Side-chain swaps in a minibinder against hypoxic response protein 1

A phenylalanine set among helical leucines and isoleucines marked the binding site on bacterial hypoxic response protein 1. Glutamates and arginines bordered this nonpolar surface.

Target sequence: MSVGRICIREVDVIGPDESARVAASRMHARKVGTLIVVDQSMTPVGLVTDRDLTIRVLAEGKDAHRTTVRQIMSAAPSTVQEDTSIEDALAIMRSGTFRRLPVVDEDDQLVGILSLDDILELLAEEFSEIGWLLKQEEPGSLGERWQSGVGPEA

Starting minibinder: NRREILERILAQLERHARILEAIIEILRANNGDDGVDEEIEELEEELREIFRMIERVRRRLAQ

Structure prediction before any mutation:
Amino acid sequence: MSVGRICIREVDVIGPDESARVAASRMHARKVGTLIVVDQSMTPVGLVTDRDLTIRVLAEGKDAHRTTVRQIMSAAPSTVQEDTSIEDALAIMRSGTFRRLPVVDEDDQLVGILSLDDILELLAEEFSEIGWLLKQEEPGSLGERWQSGVGPEA
Amino acid sequence: NRREILERILAQLERHARILEAIIEILRANNGDDGVDEEIEELEEELREIFRMIERVRRRLAQ
């Protein structure tokens, strides 16, 4: 139901004064395309992606060792809290066409990340539960209720 | 009871459909990304299955 129940708590982060080269190396080592840029208090201050590295470093001919994450990141990301509903998080994702949102606590410190894939996993789990409820209404489980509408008169 | 179970199933299916519709819209807005068209197609098929299930449950509740 809430973001806190489904978000990923192991989040790949980077500091804004680390180099673009370090960002690229961390993305490669961790097999991720996005890092959350956090300050010393673990507050999200930006997002940096492999596309940012391609466009803002490689295509512009910048030196990856001398270019900082701060110079190329998308600043001031939209965030959600652990008690934010999935529906409200989706509304934020839709408004900015974001596929991922940092999840923060009451002090704006990073506690996780929510992606569309996490929401899809929740839906798959809930669909399995719907399947269980439908099986309970099949013949042999009080049998005929699902198919016949024989309901309360029994 | 049976009616309460069917009403719970319907509410869950309707919520599932709304969430999936929202995800499809986000993905369409990002349609320049690799592989997005195939992902959208798979999700649209899932959405059609859910609407079929919604109709079946609604027919049972109308009886």

The binder's first helix ran along the site, from I9 against target L133 and L134, through H16 against target L123 and F127, to N30 at the backbone of target T97. Its second helix contributed L43 and M53. Each step altered the template, meaning the best design so far, and was compared with it. All structures, and all gains, losses and ties in binding, were computed rather than measured.

Step 1. R2→K, L20→A and L27→Y, in the first helix: by prediction, a far worse binder. Position 2 still only grazed target E137, and Y27 extended its packing from target L116 to R99 and L120. A20, however, nearly lost target L123. Shrinking that side chain may have left a gap, although no swap was isolated.

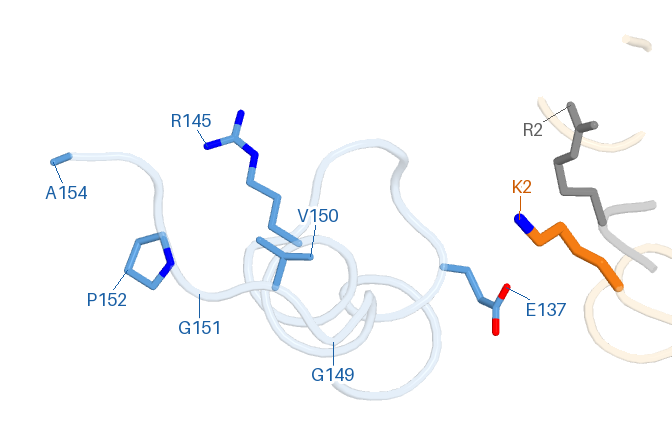
R2→K near target E137 and R145, with the old side chain in gray, the new one in orange and target residues in blue. Each close-up shows one of several predicted models, with close polar atoms joined by dashes; the description keeps to bonds found in a majority of the models.

Step 2. With Q12→W and I23→L in the first helix and E39→L in the second, the modelled complex seemed far more loosely bound. Q12 had lain against target I130, I23 against target I119 and L120, and E39 near the like-charged target D117. The variant could not be placed reliably, so its contacts offered no explanation.

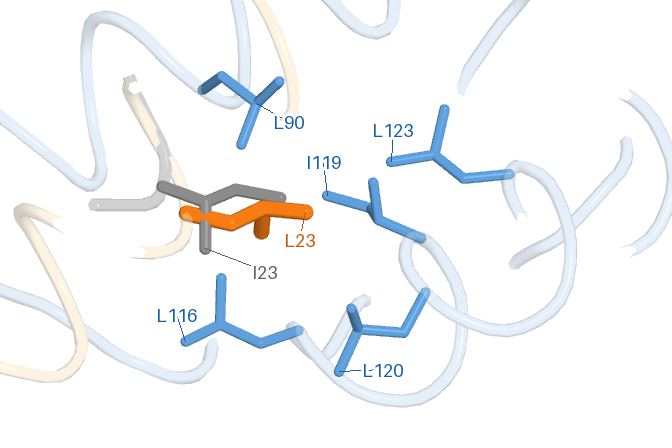
I23→L beside target L116, I119, L120 and L123.

Step 3. The binder bearing I26→V, late in the first helix, was predicted to engage the target about as tightly as the template did. Valine retained target M93, R94 and L116 and added L90, which also traded binder I19 for I23 as a partner. A smaller branched side chain apparently sufficed, but the template kept isoleucine.

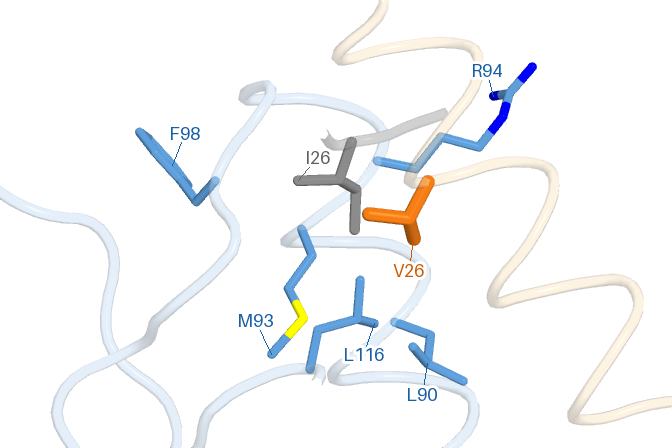
I26→V among target L90, M93, R94 and L116.

Step 4. With R8→Q in the first helix, the binder appeared to match the template in predicted affinity. Arginine had only brushed target L133, and glutamine found no lasting partner, suggesting a peripheral position. Binder L20 also slipped off target L123, without evident cost.

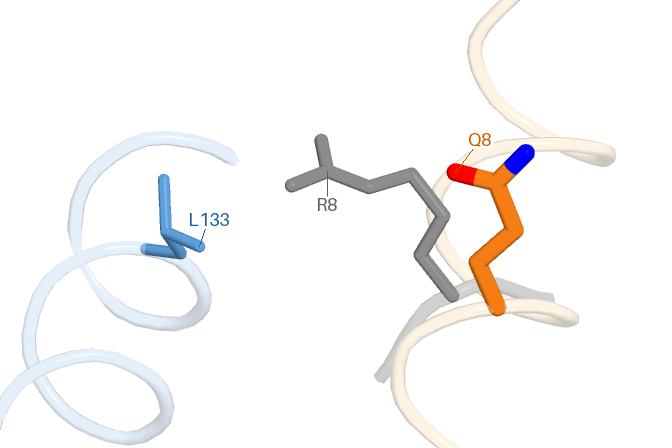
R8→Q near target L133.

Step 5. R2→F, L6→K and E25→R, in the first helix: a worse binder in the model. F2 grazed target L142 instead of E137, which K6 now touched, and binder L20 left target L123. E25 had formed a salt bridge with target R94, whereas R25 put a positive charge against it. Repulsion was a plausible cause of the decline.

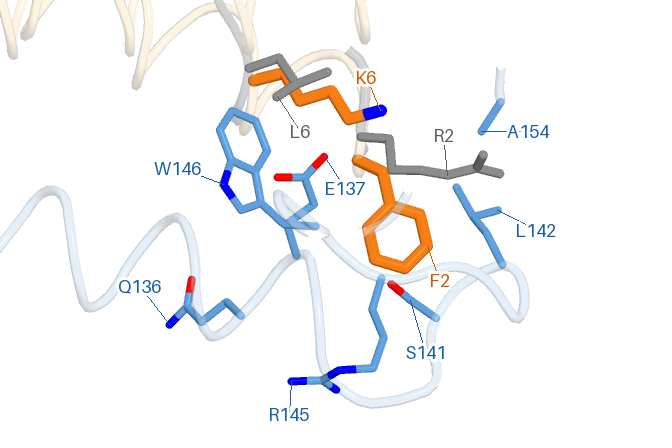
R2→F and L6→K near target E137, L142 and W146.

Step 6. With R60→Y, at the end of the second helix, the computed complex seemed about as tightly bound. Tyrosine settled against target L134, E138 and P139, where arginine had held no stable contact, and binder R56 paired with target E138. Binder I9 lost target L134, perhaps offsetting these gains, and the swap was not retained.

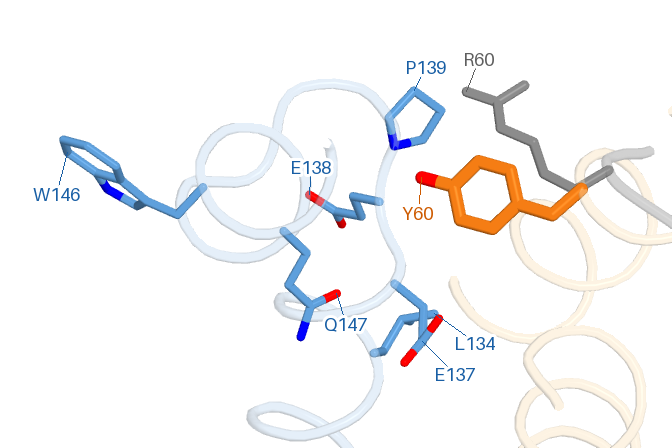
R60→Y beside target L134, E138 and P139.

Step 7. The binder bearing Q12→V, in the first helix, was expected to engage the target less tightly than the template did. Both side chains rested on target I130, so the contacts did not explain the loss. Valine's weaker helix propensity or its lack of a polar tip may have mattered.

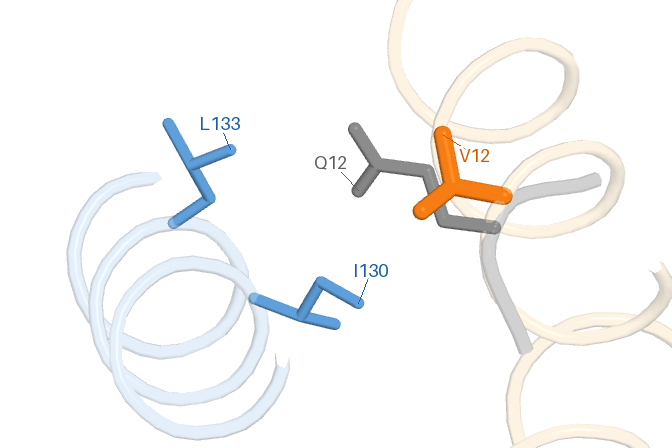
Q12→V near target I130 and L133.

Step 8. With L6→M, early in the first helix, the modelled binder appeared to match the template. Methionine reached target L134, where leucine had lacked a consistent partner, while binder L20 lost target L123. The new contact brought no net benefit, and leucine stayed.

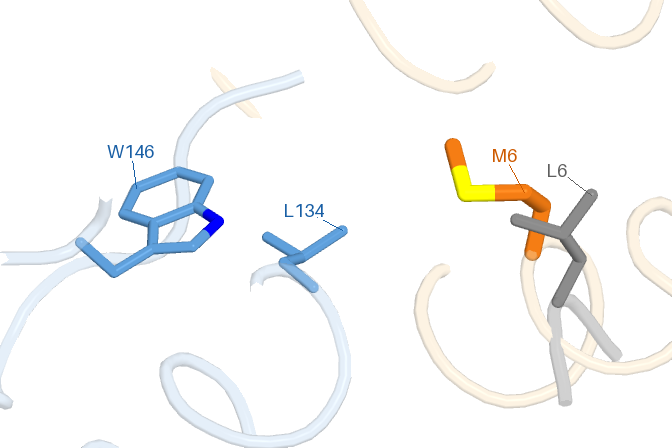
L6→M near target L134 and W146.

Step 9. I9→M, A22→Y and I23→V, in the first helix: predicted to be a far worse binder. M9 kept target L133 and L134, and Y22 kept target L90. V23 held target L120 but lost I119, and binder L20 left target L123. Thinner central packing or crowding by tyrosine may have outweighed new polar contacts from binder R56 and R60.

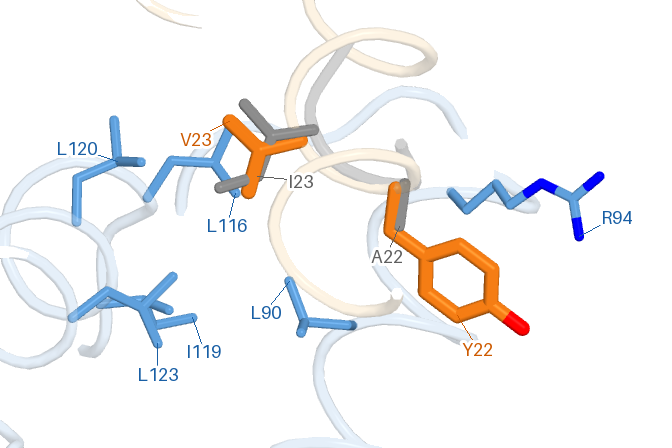
I23→V and A22→Y near target L90, R94, I119 and L120.

Step 10. With L20→Y, midway along the first helix, the predicted complex seemed more tightly bound. Leucine had touched only target L123, whereas tyrosine spanned L120 and L123. Binder L13, I26 and L27 gained target F127, T97 and R99, respectively, although binder I23 lost target I119. The broad ring probably covered the paired leucines more fully, and this design became the template.

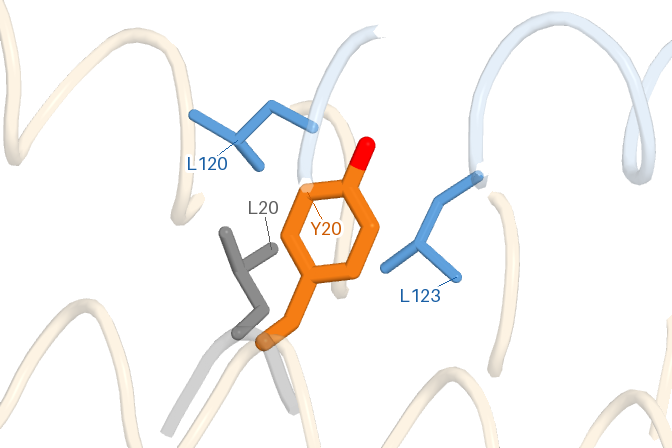
L20→Y against target L120 and L123.

Step 11. The binder bearing N30→E, at the end of the first helix, was computed to engage the target as tightly as the template did. A hydrogen bond to the backbone of target T97 gave way to packing and a salt bridge with target R99. The interactions seemed interchangeable, and N30 remained.

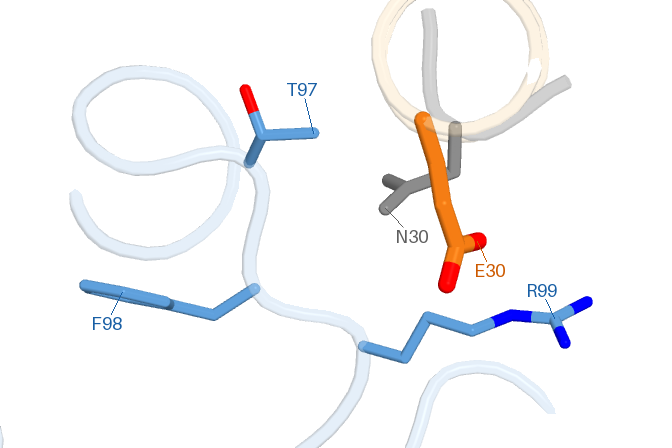
N30→E beside target T97, F98 and R99.

Step 12. With E25→N and L27→E in the first helix and R60→Q in the second, the binder was predicted to underperform the template. N25 gave up the salt bridge to target R94. E27 lost its packing on target L116 and paired with target R99, which binder E39 relinquished. Q60 merely brushed target E138, where the template's arginine had by now engaged target E137, E138 and P139. Any of these losses could have contributed.

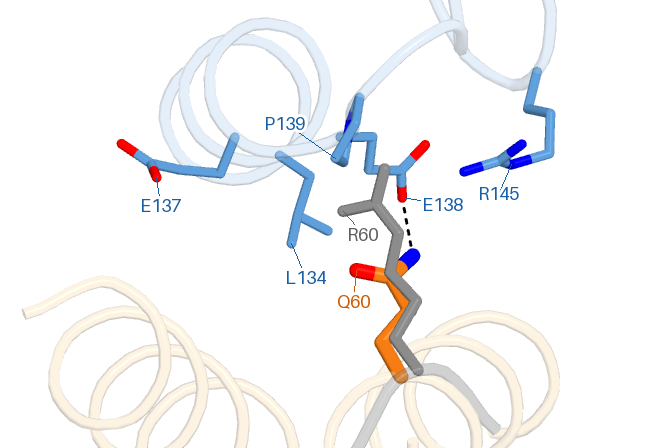
R60→Q near target E137, E138 and P139.

Step 13. L43→V, I50→T and R56→E, in the second helix: by prediction, a better binder. V43 stayed on target L120, T50 largely withdrew from target F127, and position 56 had no persistent target contact before or after. Binder R60 gained packing and a backbone hydrogen bond at target L134, plus a salt bridge with target E137. This anchoring may have outweighed packing lost at target T97, R99 and F127. No swap could be credited alone, and all three entered the template.

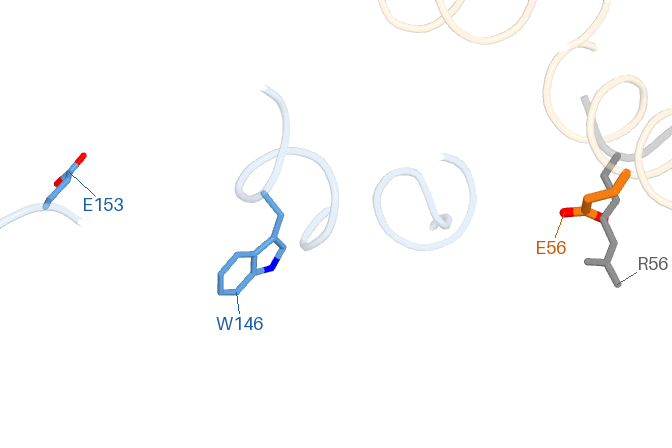
R56→E near target W146 and E153.

Step 14. With I19→E and Y20→Q in the first helix and R60→Y in the second, the modelled complex seemed far more loosely bound. E19 brought a negative charge onto target L90 and L123, close to target E87 and E126. Q20 lost target L120 and scarcely reached L123, while Y60 kept only target E138. Repulsion and reduced nonpolar cover were likely contributors.

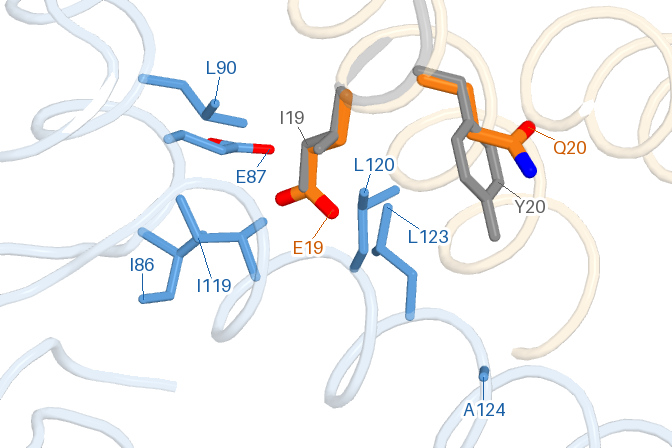
I19→E and Y20→Q near target E87, L90, L120 and L123.

Step 15. The binder bearing L13→K and I19→Q in the first helix and E39→L in the second was predicted to engage the target far less tightly than the template did. L13 had covered target F127 and I130, I19 had covered target L90 and L123, and E39 had paired with target R99. No dependable binding arrangement emerged, so the cost of making these nonpolar positions polar could only be surmised.

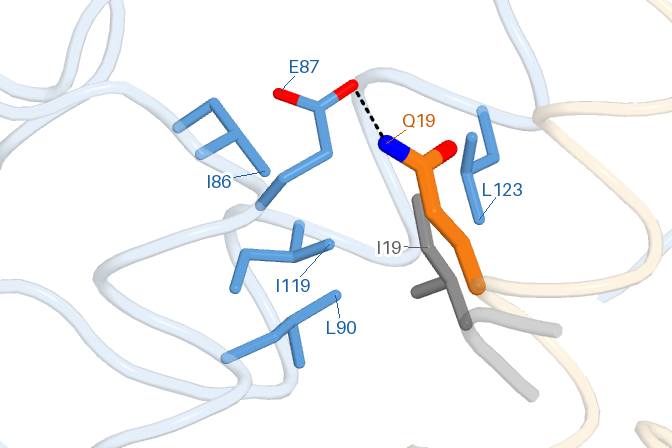
I19→Q near target I86, L90 and L123.

Step 16. With I19→Y, Y20→M and I26→R in the first helix, the binder appeared to fall far short of the template in computed affinity. Y19 shifted from target L90 toward I86 and E87, and M20 lost target L120. R26 added hydrogen bonds to the backbone of target M93, T97 and F98 but placed its charge near target R99. Binder Q12 and R15 lost polar links to target E126 and E87, respectively. The new bonds apparently could not compensate.

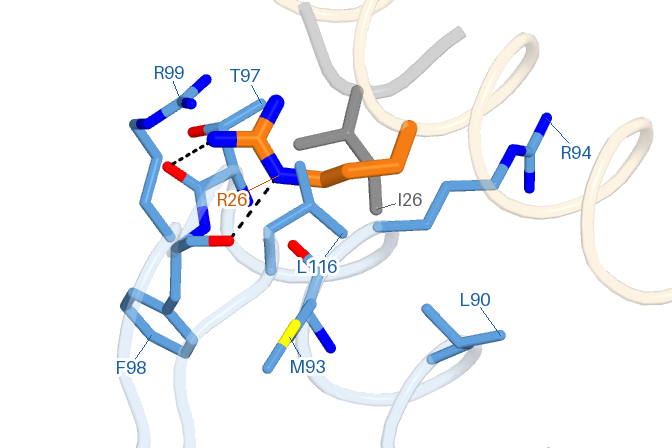
I26→R among target M93, T97, F98, R99 and L116.

Step 17. E49→V, in the second helix: probably a neutral change, according to the model. Valine rested on target F127, which glutamate had only skimmed. Further cover of that ring seemed to add little, and E49 stayed.

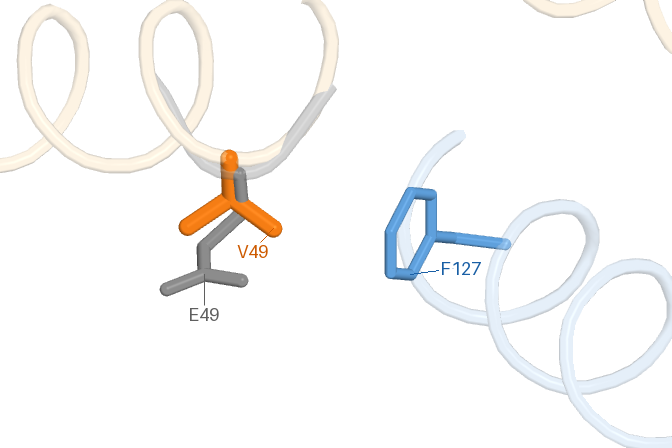
E49→V beside target F127.

Step 18. With L13→R and A22→G in the first helix and M53→A in the second, the predicted complex seemed far more loosely bound. R13 still met target F127 and I130 but brought charge to that nonpolar patch. G22 drew back from target R94 and may have weakened the helix. A53 lost target L134 and most of its contact with F127, plausibly leaving a cavity.

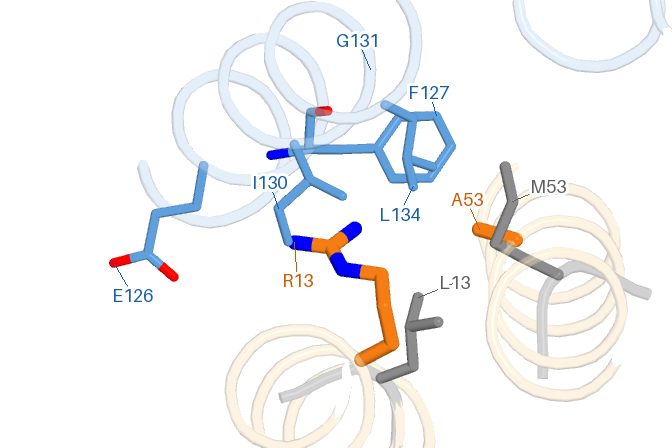
M53→A and L13→R near target F127, I130 and L134.

The best design came from step 13 and carried L20→Y, L43→V, I50→T and R56→E. It was predicted to bind far better than the starting design, with a confidently modelled interface.

Final sequence: NRREILERILAQLERHARIYEAIIEILRANNGDDGVDEEIEEVEEELRETFRMIEEVRRRLAQ

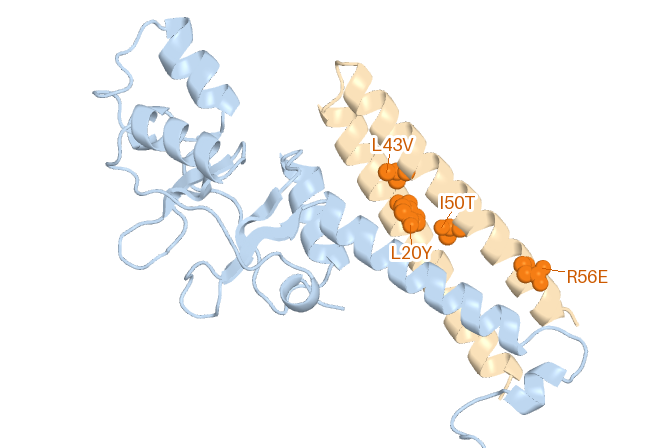
The final complex, with the target in pale blue, the binder in pale orange and side chains differing from the start as orange spheres.

Overall, the predictions favored a continuous nonpolar face on the binder. Tyrosine at position 20, across target L120 and L123, was the only swap that improved predicted binding by itself. Around it, I19, I23, I26, L27 and V43 covered the surface from target L90 to L116 and L123, with valine tolerated at position 26. I9, L13, H16, M53 and V57 covered the stretch from target F127 to L134.

At the rim, the favored design offered complementary polar groups: binder Q12 and H16 to target E126, R15 to target E87 and E126, E25 to target R94, E39 to target R99, and R2 and R60 to target E137. Binder position 30 accepted asparagine or glutamate, while extra nonpolar contact at 6, 49 or 60 brought no predicted gain.

The predictions disfavored valine at binder position 12. They also argued against charged or polar residues at 13 and 19, smaller side chains at 20, 23 and 53, and like charges near target E87, R94, R99 or E126, although these warnings rested on combined swaps.